# Reading a nanobody interface on yeast SLX4, one substitution at a time

Target, SLX4 isoform 1 from *Saccharomyces cerevisiae* (possibly one domain of it): MGSSHHHHHHSQSAASSIASPEKFCEIMMSQSMKELRQSLKTVGLKPMRTKVEIIQSLQTASQILSTANPDNKGEHGGVANFSKIEIFDHLTELIEAFPDFLERIYTFEPIPLNELIEKLFSAEPFVSQIDEMTIREWADVQGICLRNDKK

Starting binder, a nanobody of 125 residues: EVQLLESGGGLVQPGGSLRLSCAASGRTISNFNMGWFRQAPGKGREFVATILWSDGSTYYGDSVKGRFTISRDNSKNTAYLQMNSLRAEDTAVYYCAARETTYRGGELLLSKAYWGQGTQVTVSS

Backbone model:
């Protein structure tokens, strides 16, 4: 004589890791190329050719900016948890490592853009993925006078 | 907090002169480097002149050297730009800027620049 038993089975929730790196990548992969390109433009990073490259650039920037600015939290829905403002703050932190450059800035000396980019890159190779217009905008906000290389 | 207010702009004929003033309020600017910049329509912001607080040294952009003179009067909390031998290409909005040398723990920091709202200079016959 068999007897039947109640068996309560609750499925495990897969949504417990809302802000995990794996969840971030999953969310970004679900977006269109148009949305991903707009994300790059919005935060001030260079355009990329593939989804994977875009996501890698956004992930790398997010990790660098989180480490450099612990108080930083541009997390809206876990997608691109930083903004152009955090990139500006990071560029400022980078250039502060170079007192000779700060003295030129303090005197309002015009600085060749390529020289500025090379200096920033020497401290943080990821600078190569920041759009040139973003660096120009940052310099303008900081009152850094730029000049063209023609001189 | 520093507020900068430019004045003295206007219309002037080529070869004429103007004196711009940059009055500061909120804080004393005696330990600030002061600068003048300009922006013509369709162009980026151009360096015009700077005066250092530390020794009063002055520096000028190549296009204005010999014609413009930056000065300051700390008792009036004011910087000046004397513009002589004006040319049509000097037409722009002129901005005053101020920057304090800032240290934390003995290391220089990039302080923010304070900017005025600008004053229009138009050189036209």
């Amino acid at each position: 004589m068999g007897s039947s038993h109640h068996h309560h089975h609750h499925s495990q929730s897969a949504a417990s890791s809302i802000a995990s790196p794996e969840k971030f990548c999953e969310i970004m992969m679900s977006q269109s190329m148009k949305e991903l390109r707009q994300s790059l433009k919005t935060v001030g990073l260079k355009p990329m050719r593939t989804k994977v490259e875009i996501i890698q650039s956004l992930q790398t920037a997010s990790q660098i900016l989180s480490t450099a600015n612990p108080d930083n939290k541009g997390e809206h829905g876990g997608v691109a948890n930083f903004s152009k403002i955090e990139i500006f703050d990071h560029l400022t932190e980078l250039i502060e490592a170079f007192p000779d450059f700060l003295e030129r800035i303090y005197t309002f000396e015009p600085i060749p853009l390529n020289e500025l980019i090379e200096k920033l890159f020497s401290a943080e190779p990821f600078v190569s993925q920041i759009d040139e217009m973003t660096i120009r905008e940052w310099a303008d906000v900081q009152g850094i006078c730029l000049r063209n290389d023609k001189k | 907090e520093v507020q900068l207010l430019e004045s003295g702009g206007g219309l002037v004929q080529p070869g004429g002169s103007l004196r711009l003033s940059c009055a500061a309020s909120g804080r004393t600017i005696s330990n600030f480097n002061m600068g003048w910049f300009r922006q013509a329509p369709g162009k980026g912001r151009e360096f015009v002149a700077t005066i250092l607080w530390s020794d009063g040294s002055t520096y000028y952009g190549d296009s204005v050297k010999g014609r413009f003179t930056i000065s300051r009067d700390n008792s009036k909390n004011t910087a000046y730009l004397q513009m002589n031998s004006l040319r049509a290409e000097d037409t722009a909005v002129y901005y005053c800027a101020a920057r304090e040398t800032t240290y934390r723990g003995g290391e220089l920091l990039l302080s923010k620049a304070y900017w005025g709202q600008g004053t229009q200079v138009t050189v036209s016959s």

SLX4 is a scaffold protein involved in DNA repair. The site studied here combines helices, carrying target residues T92, I95, E96, P99, L102, E103, I105, Y106, T107, D140 and Q142, with loops that contribute F108, P110, G143, I144, C145 and L146. It is a largely greasy surface, with the acids E96, E103 and D140 set around it and some backbone open to hydrogen bonding.

The starting nanobody covers it with several regions. In CDR1, the side chain of N33 hydrogen-bonds to the backbone of target Y106. In CDR2, T50 does the same at target T107, and L52 lies against that residue too. CDR3 brings R99, T101, L108, L109 and L110. From the framework, R45 pairs with target D140, F37 and F47 cover the F108, P110 and C145 area, and W115 rests on G143. Numbers simply count along each chain and follow no antibody scheme.

The structures are models, and each effect on binding described below is a computed score for the interface, not a laboratory result. Each variant is built on the current lead, which at first is the starting design.

1. Does the R99Y, S111I, A113S variant retain, exceed or fall short of the current lead's predicted binding? All three positions are in CDR3. R99 lies against target I105, Y106 and F108, and its side chain hydrogen-bonds to the backbone of Q142. S111 has only slight contact with Y106 and Q142, and A113 only slight contact with Q142.
Result: it falls short of the lead in predicted binding, so the starting design stays. The model gives no dependable placement for the variant, so its new contacts can't be read. A likely factor is the loss of arginine's positive charge and long polar reach, though the three substitutions aren't separated.

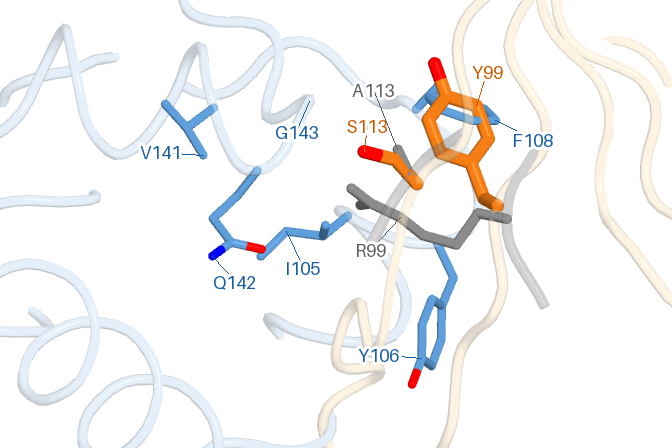
R99Y and A113S laid onto the earlier design's pose, with the old side chains in gray, the new ones in orange and target residues I105, Y106, F108, V141, Q142 and G143 in blue. Dashes in these pictures mark polar contacts in a single prediction; the text follows the consensus of the predictions, so the two can differ.

2. Can you order T50I without worrying about losing predicted binding? T50 sits in CDR2, where its side chain hydrogen-bonds to the backbone of target T107 and also touches F108.
Result: no, binding is predicted to drop, and T50 stays. The interface around I50 isn't modelled reliably. Isoleucine is greasy enough for F108 but has no hydroxyl, so the lost hydrogen bond at T107 is the probable cost. This substitution was made alone, so the effect belongs to it.

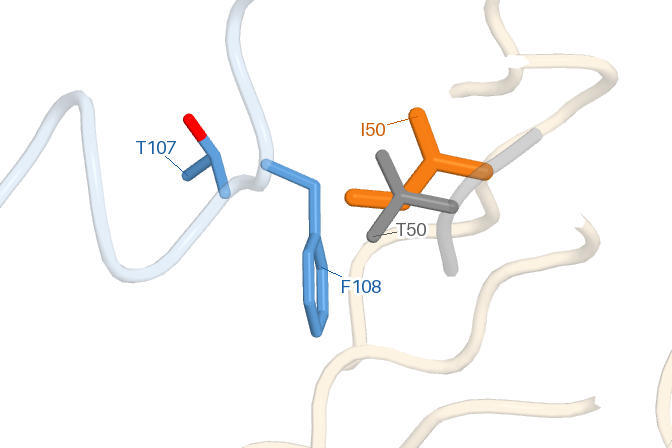
T50I beside target residues T107 and F108.

3. Does the R99Y, L108F pair strengthen or weaken the modelled complex with the target? R99 again brings its contacts with target I105, Y106 and F108 and its hydrogen bond to the Q142 backbone. L108, further along CDR3, lies against L102 and Y106.
Result: the pair is predicted to weaken it, and neither substitution is kept. No trustworthy new contacts emerge. Phenylalanine is still nonpolar, so the more likely problem is once more the missing arginine charge, but the pair can't settle that.

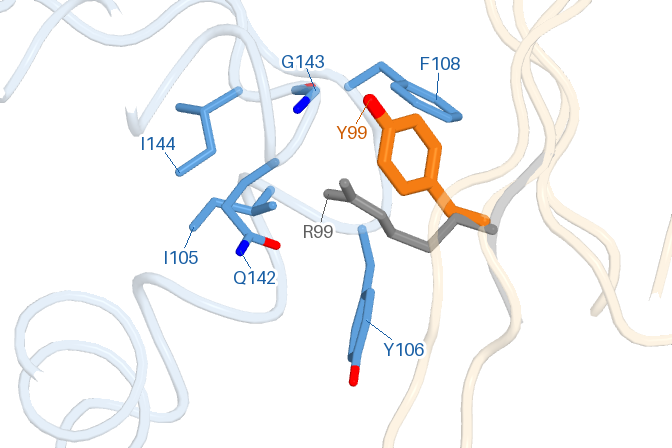
R99Y laid onto the earlier design's pose, near target residues I105, Y106, F108, Q142, G143 and I144.

4. Is predicted binding to the target enhanced by the N33G, G35A variant? Both positions are in CDR1. The side chain of N33 hydrogen-bonds to the backbone of target Y106, while G35 only grazes F108.
Result: no, predicted binding is diminished, and the lead is unchanged. The variant's pose is too uncertain to interpret. Glycine has no side chain with which to replace asparagine's hydrogen bond, which probably matters, although G35A may also contribute.

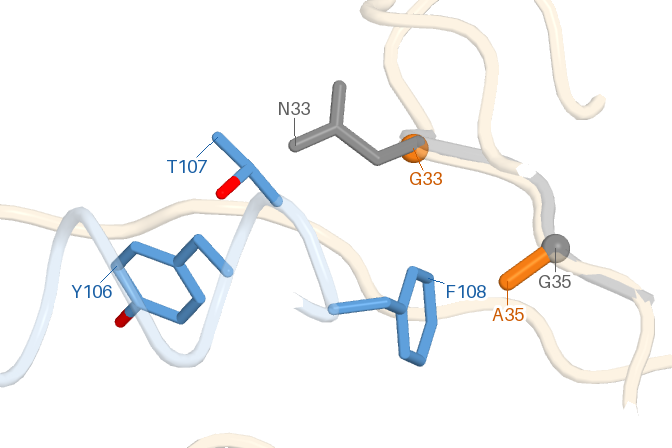
N33G and G35A laid onto the earlier design's pose, near target residues Y106, T107 and F108.

5. Does the M34I, L108G variant affect how the binder is predicted to bind the target? M34, in CDR1, makes only marginal contact with target F108. L108, in CDR3, covers L102 and Y106.
Result: it seems to, as predicted binding weakens, and both original residues stay. The model doesn't commit to a new arrangement. Glycine removes the whole nonpolar side chain facing L102 and Y106, a plausible cause, but M34I isn't tested apart from it here.

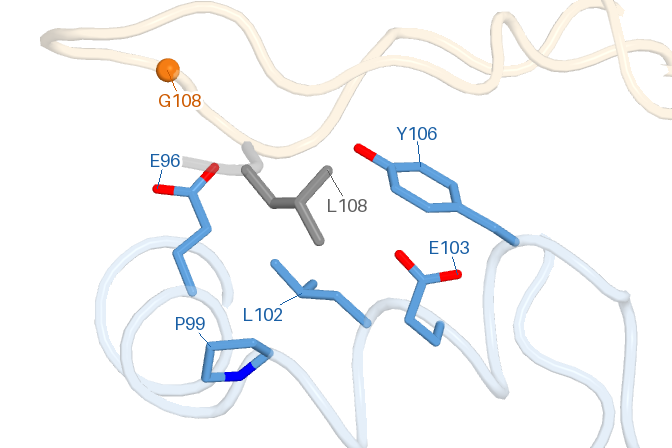
L108G laid onto the earlier design's pose, near target residues E96, P99, L102, E103 and Y106.

6. Would the T50L, L110R, S111N variant leave predicted binding unaffected? T50 holds the T107 backbone and touches F108. L110 reaches deep into the site, lying against target T92, E96, L102, I105 and Q142, while its own backbone hydrogen-bonds to E96. S111 makes slight contact with Y106 and Q142.
Result: no, binding is predicted to drop, and the lead stands. The new contacts can't be assigned with confidence. Leucine at 50 lacks threonine's hydroxyl, and arginine at 110 puts a charge where a greasy side chain was. Either could hurt, and the shares are unknown.

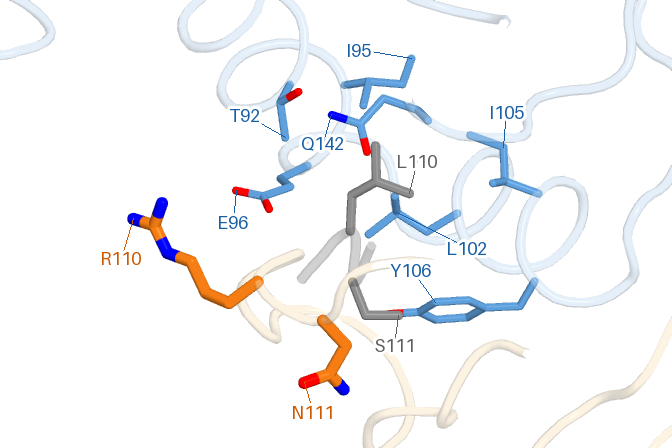
L110R and S111N laid onto the earlier design's pose, near target residues T92, I95, E96, L102, I105, Y106 and Q142.

7. Does the M34I, L109T, S111G variant retain, exceed or fall short of the lead's predicted binding? M34 grazes target F108. L109 lies against E96, and its backbone hydrogen-bonds to Y106. S111 has slight contact with Y106 and Q142.
Result: it exceeds the lead in predicted binding, and all three substitutions are carried forward. I34 still grazes F108, T109 keeps the backbone bond to Y106 but no longer lies on E96, and G111 has no lasting contact. Binder R104 now forms a salt bridge with target E96. That pairing of opposite charges may explain the gain, but no single substitution can claim it.

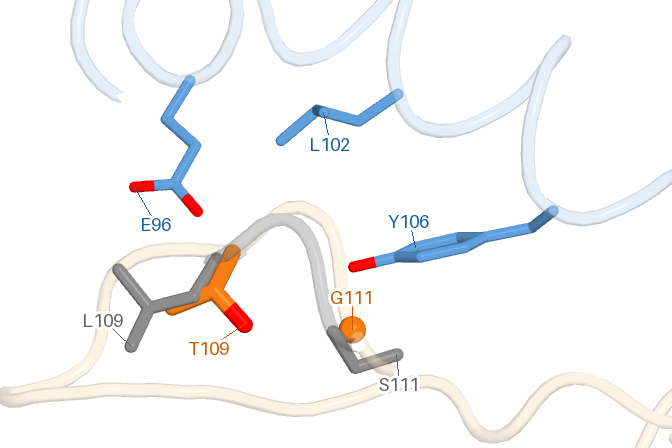
L109T and S111G near target residues E96, L102 and Y106.

8. Can you order L110Q without worrying about losing predicted binding? In the new lead, L110 touches target T92, E96, L102, I105, Q142 and I144, and its backbone still bonds to E96.
Result: no, binding is predicted to drop sharply, so L110 stays. The variant yields no dependable interface. Glutamine is close to leucine in size but polar, so the likely penalty comes from placing it among nonpolar neighbors such as L102, I105 and I144. Here the substitution stands alone.

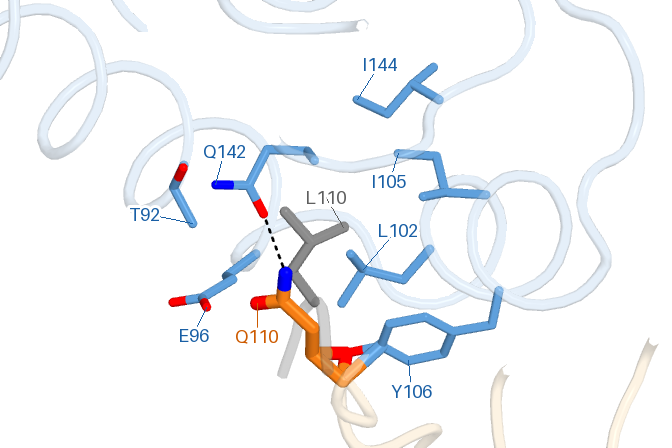
L110Q near target residues T92, E96, L102, I105, Y106, Q142 and I144.

9. Does the R99V, L110V variant strengthen or weaken the modelled complex? R99 lies against target I105, Y106 and F108 and now hydrogen-bonds to the backbone of both Q142 and G143. L110 has the same broad contacts as in the previous variant.
Result: it is predicted to weaken the complex greatly, and neither valine is kept. Its placement remains unclear. Valine is shorter than either residue it replaces and brings no charge at 99, so lost reach is a reasonable guess for both positions, without a way to divide the blame.

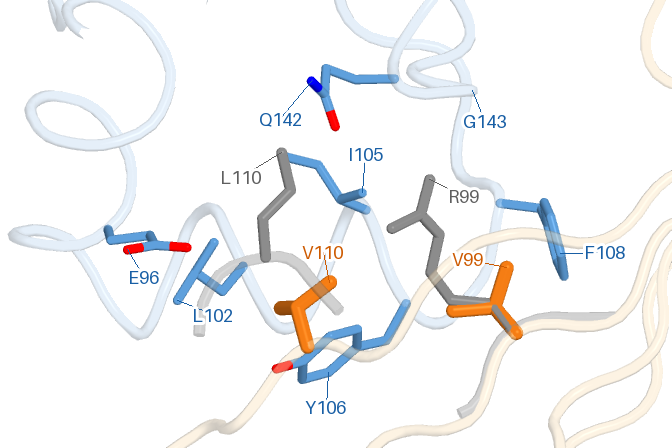
R99V and L110V laid onto the earlier design's pose, near target residues E96, L102, I105, Y106, F108, Q142 and G143.

10. Is predicted binding to the target enhanced by the E100V, E107K variant? Both are CDR3 glutamates. E100 barely meets target Y106, and E107 has no lasting contact with the target.
Result: yes, predicted binding is enhanced, and both substitutions join the lead. The contacts don't explain why: V100 touches Y106 as lightly as before, K107 still reaches nothing, and the R104 salt bridge with E96 is even lost. One possibility is that a less negative loop suits a site containing several acids.

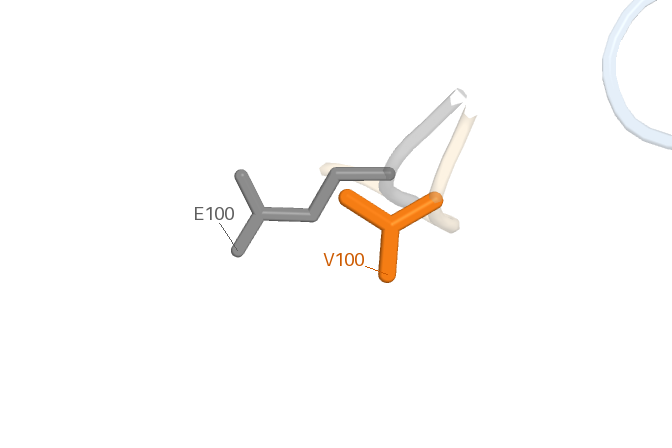
E100V, with no target residue close enough to be drawn.

11. Does the L108F, T109H variant affect how the binder is predicted to bind the target? In the current lead, L108 lies against target P99 and Y106. T109 touches E96, and its backbone hydrogen-bonds to Y106.
Result: it seems to, as predicted binding weakens by a large margin, and both substitutions are dropped. No new contacts can be trusted. Both replacements are larger ring side chains, so crowding is possible, but the pair doesn't show which one matters.

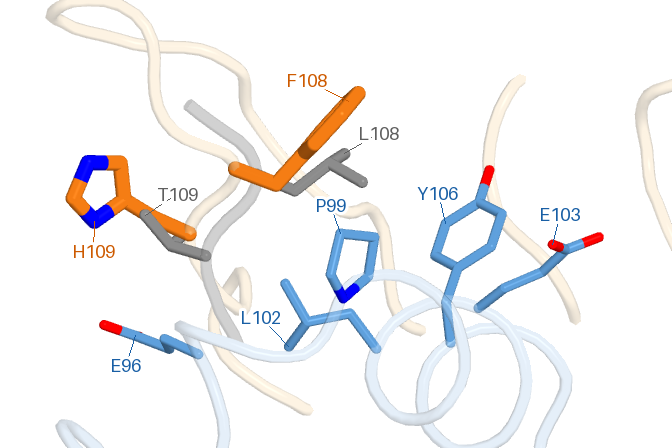
L108F and T109H near target residues E96, P99, L102, E103 and Y106.

12. Would L108P leave predicted binding to the target unaffected? L108 still lies against target P99 and Y106, and this time it changes alone.
Result: yes, predicted binding is essentially unaffected, and the lead keeps its leucine. P108 gives up P99 and Y106 and rests on L102 instead. Proline is also nonpolar, which may be why the swap is tolerated.

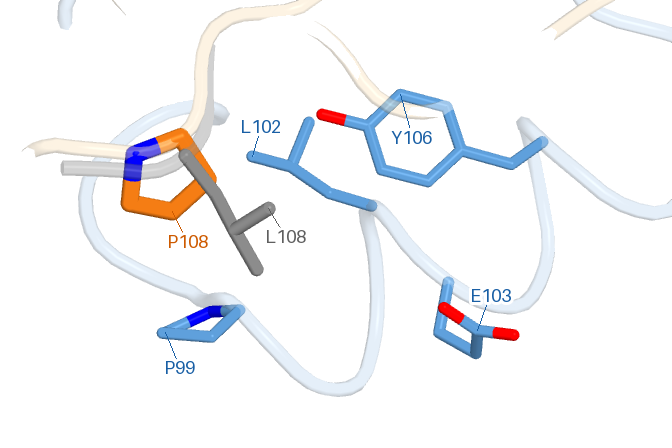
L108P near target residues P99, L102, E103 and Y106.

13. Does the N33G, T50I, L108K variant retain, exceed or fall short of the lead's predicted binding? N33 hydrogen-bonds to the Y106 backbone and touches target T107 and F108. T50 hydrogen-bonds to the T107 backbone. L108 lies against P99 and Y106.
Result: it falls far short of the lead in predicted binding, and none of the three is kept. The modelled interface is no longer dependable. Two side chains that hydrogen-bond to the target's backbone are gone at once, a likely contributor, while the charge of lysine at 108 may add to the cost.

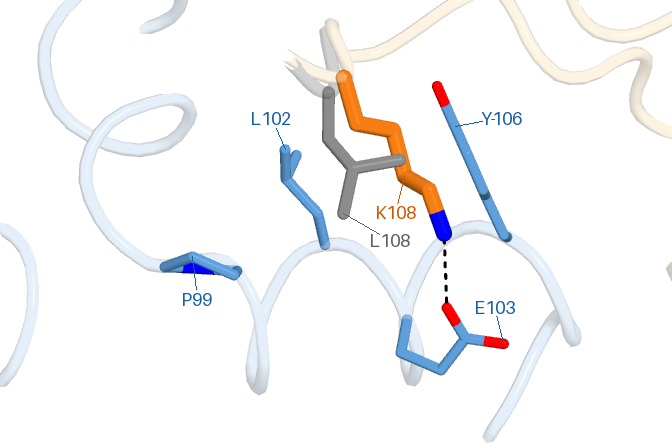
L108K near target residues P99, L102, E103 and Y106.

14. Can you order the T101I, T109F variant without worrying about losing predicted binding? T101, in CDR3, lies against target Y106. T109 touches E96, and its backbone hydrogen-bonds to Y106.
Result: no, binding is predicted to drop, and both threonines stay. Yet I101 still meets Y106, and F109 keeps both the E96 contact and the backbone bond. The listed contacts therefore don't account for the loss, nor do they say which substitution causes it.

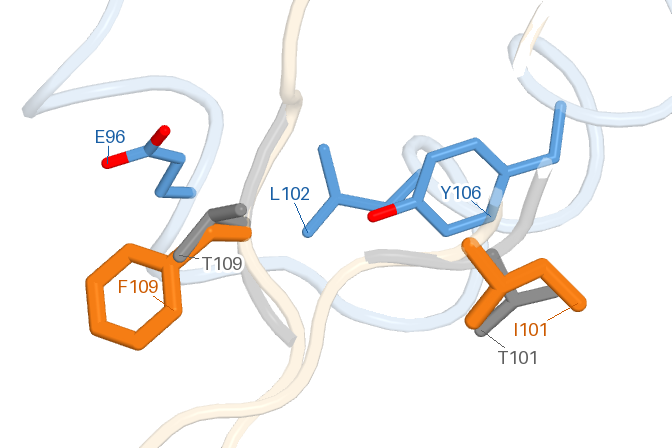
T101I and T109F near target residues E96, L102 and Y106.

15. Does T101Y strengthen or weaken the modelled complex with the target? T101 is in contact with target Y106 alone, and nothing else changes.
Result: it is predicted to strengthen the complex, and Y101 is carried forward. The tyrosine stays on Y106 while also touching and hydrogen-bonding to E103. Elsewhere, L108 now meets L102, and the backbone of G111 bonds to Y106. A larger aromatic side chain with a hydroxyl plausibly gains by reaching the acid as well as the ring.

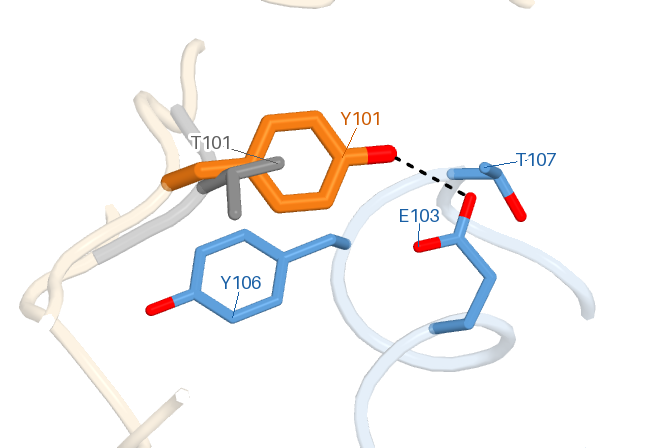
T101Y near target residues E103, Y106 and T107.

16. Is predicted binding enhanced by the N33I, T109F, L110I variant? N33 hydrogen-bonds to the target's Y106 backbone. T109 touches E96 and bonds to Y106 through its backbone. L110 lies against T92, E96, L102, I105 and Q142, with its backbone bonded to E96.
Result: no, predicted binding is greatly diminished, and the lead is unchanged. The variant has no reliable pose. Isoleucine can't replace asparagine's polar side chain at 33, a probable part of the loss, but the other two substitutions can't be excluded.

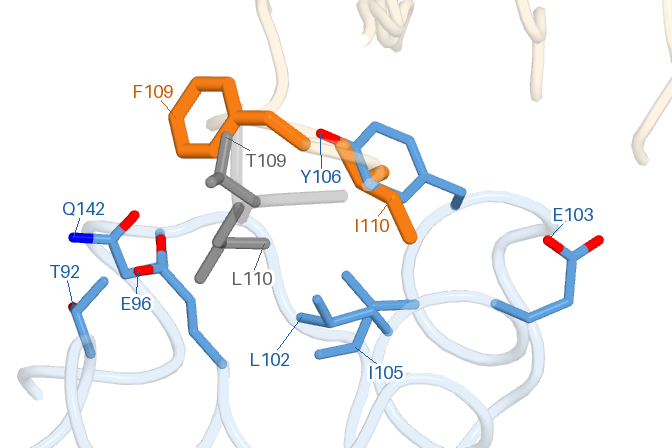
T109F and L110I laid onto the earlier design's pose, near target residues T92, E96, L102, E103, I105, Y106 and Q142.

17. Does the G35L, R99W, L108G variant affect how the binder is predicted to bind the target? G35 grazes target F108. R99 lies against I105, Y106 and F108 and hydrogen-bonds to the backbone of Q142 and G143. L108 covers L102 and Y106.
Result: it seems to, as predicted binding weakens severely, and all three originals stay. The new contacts are unreadable. Tryptophan is large and aromatic but lacks arginine's charge, a plausible share of the problem alongside the side chain lost at 108.

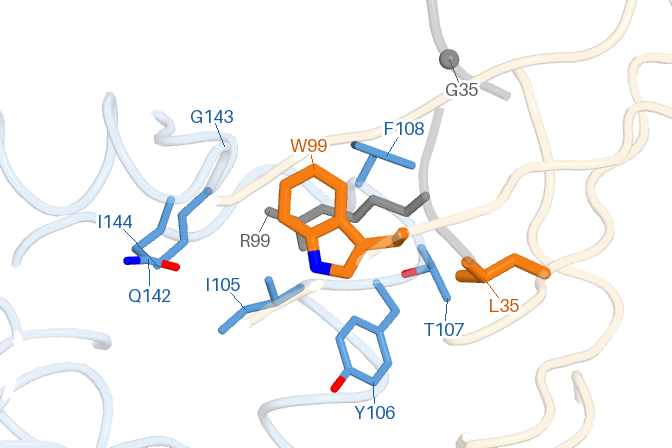
G35L and R99W near target residues I105, Y106, T107, F108, Q142, G143 and I144.

18. Would the L52M, L108Q variant leave predicted binding unaffected? L52, in CDR2, lies against target T107. L108 lies against L102 and Y106.
Result: no, binding is predicted to drop by a wide margin, and both leucines stay. M52 and Q108 keep their predecessors' contacts, and binder T102 gains a hydrogen bond to Y106. However, the R45 salt bridge with D140 and the G111 backbone bond to Y106 disappear. Losing that charge pair may contribute, though how the substitutions cause it is unclear.

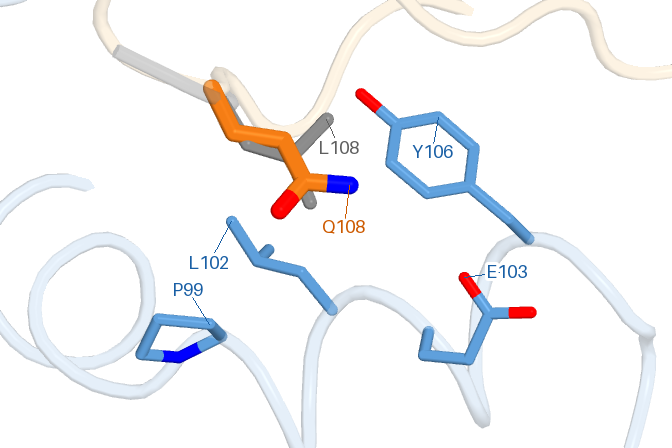
L108Q, with the old binder laid onto the new pose, near target residues P99, L102, E103 and Y106.

The overall best is therefore the T101Y variant, which carries M34I, E100V, T101Y, E107K, L109T and S111G. Its predicted binding is far better than the starting design's, and its modelled interface is held with moderate confidence.

Final design: EVQLLESGGGLVQPGGSLRLSCAASGRTISNFNIGWFRQAPGKGREFVATILWSDGSTYYGDSVKGRFTISRDNSKNTAYLQMNSLRAEDTAVYYCAARVYTYRGGKLTLGKAYWGQGTQVTVSS

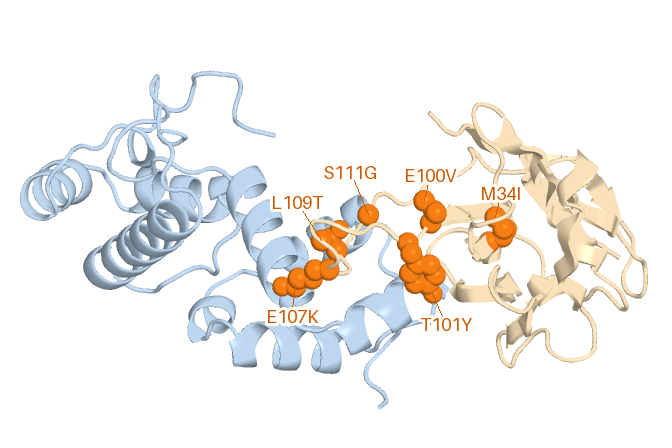
The whole final complex, with the target in pale blue, the binder in pale orange and the side chains that differ from the start as orange spheres.

## What this target wants from a binder

The predictions favor a greasy center held by precise polar contacts. At binder position 110, keep leucine among target T92, L102 and I105. Glutamine alone is costly there, and arginine, valine and isoleucine all appear in losing combinations. Position 108 is more forgiving: proline alone holds steady. Phenylalanine, glycine, lysine and glutamine occur only in losing combinations, so their own effects remain open.

Around that center, favor side chains that can hydrogen-bond to the target's backbone. T50 suits T107, and replacing it with isoleucine alone is harmful. N33 suits Y106, and R99 suits Q142 and G143. Every variant that replaces either of these two is predicted to be worse, though always alongside other changes.

At position 101, tyrosine is the clearest gain, reaching both Y106 and E103. Threonine at 109 arrives in a favorable trio, while histidine and phenylalanine there appear only in losing company. The separate value of M34I, S111G, E100V and E107K is unknown.

Positive charge also has a place near the target's acids. In the final model, R45 pairs with D140 and R104 with E96, but the R104 pairing comes and goes between leads, so it is a weaker guide. Above all, the predictions advise against putting a polar side chain at 110 or giving up the hydroxyl at 50, and they urge caution about removing the asparagine at 33 or the arginine at 99.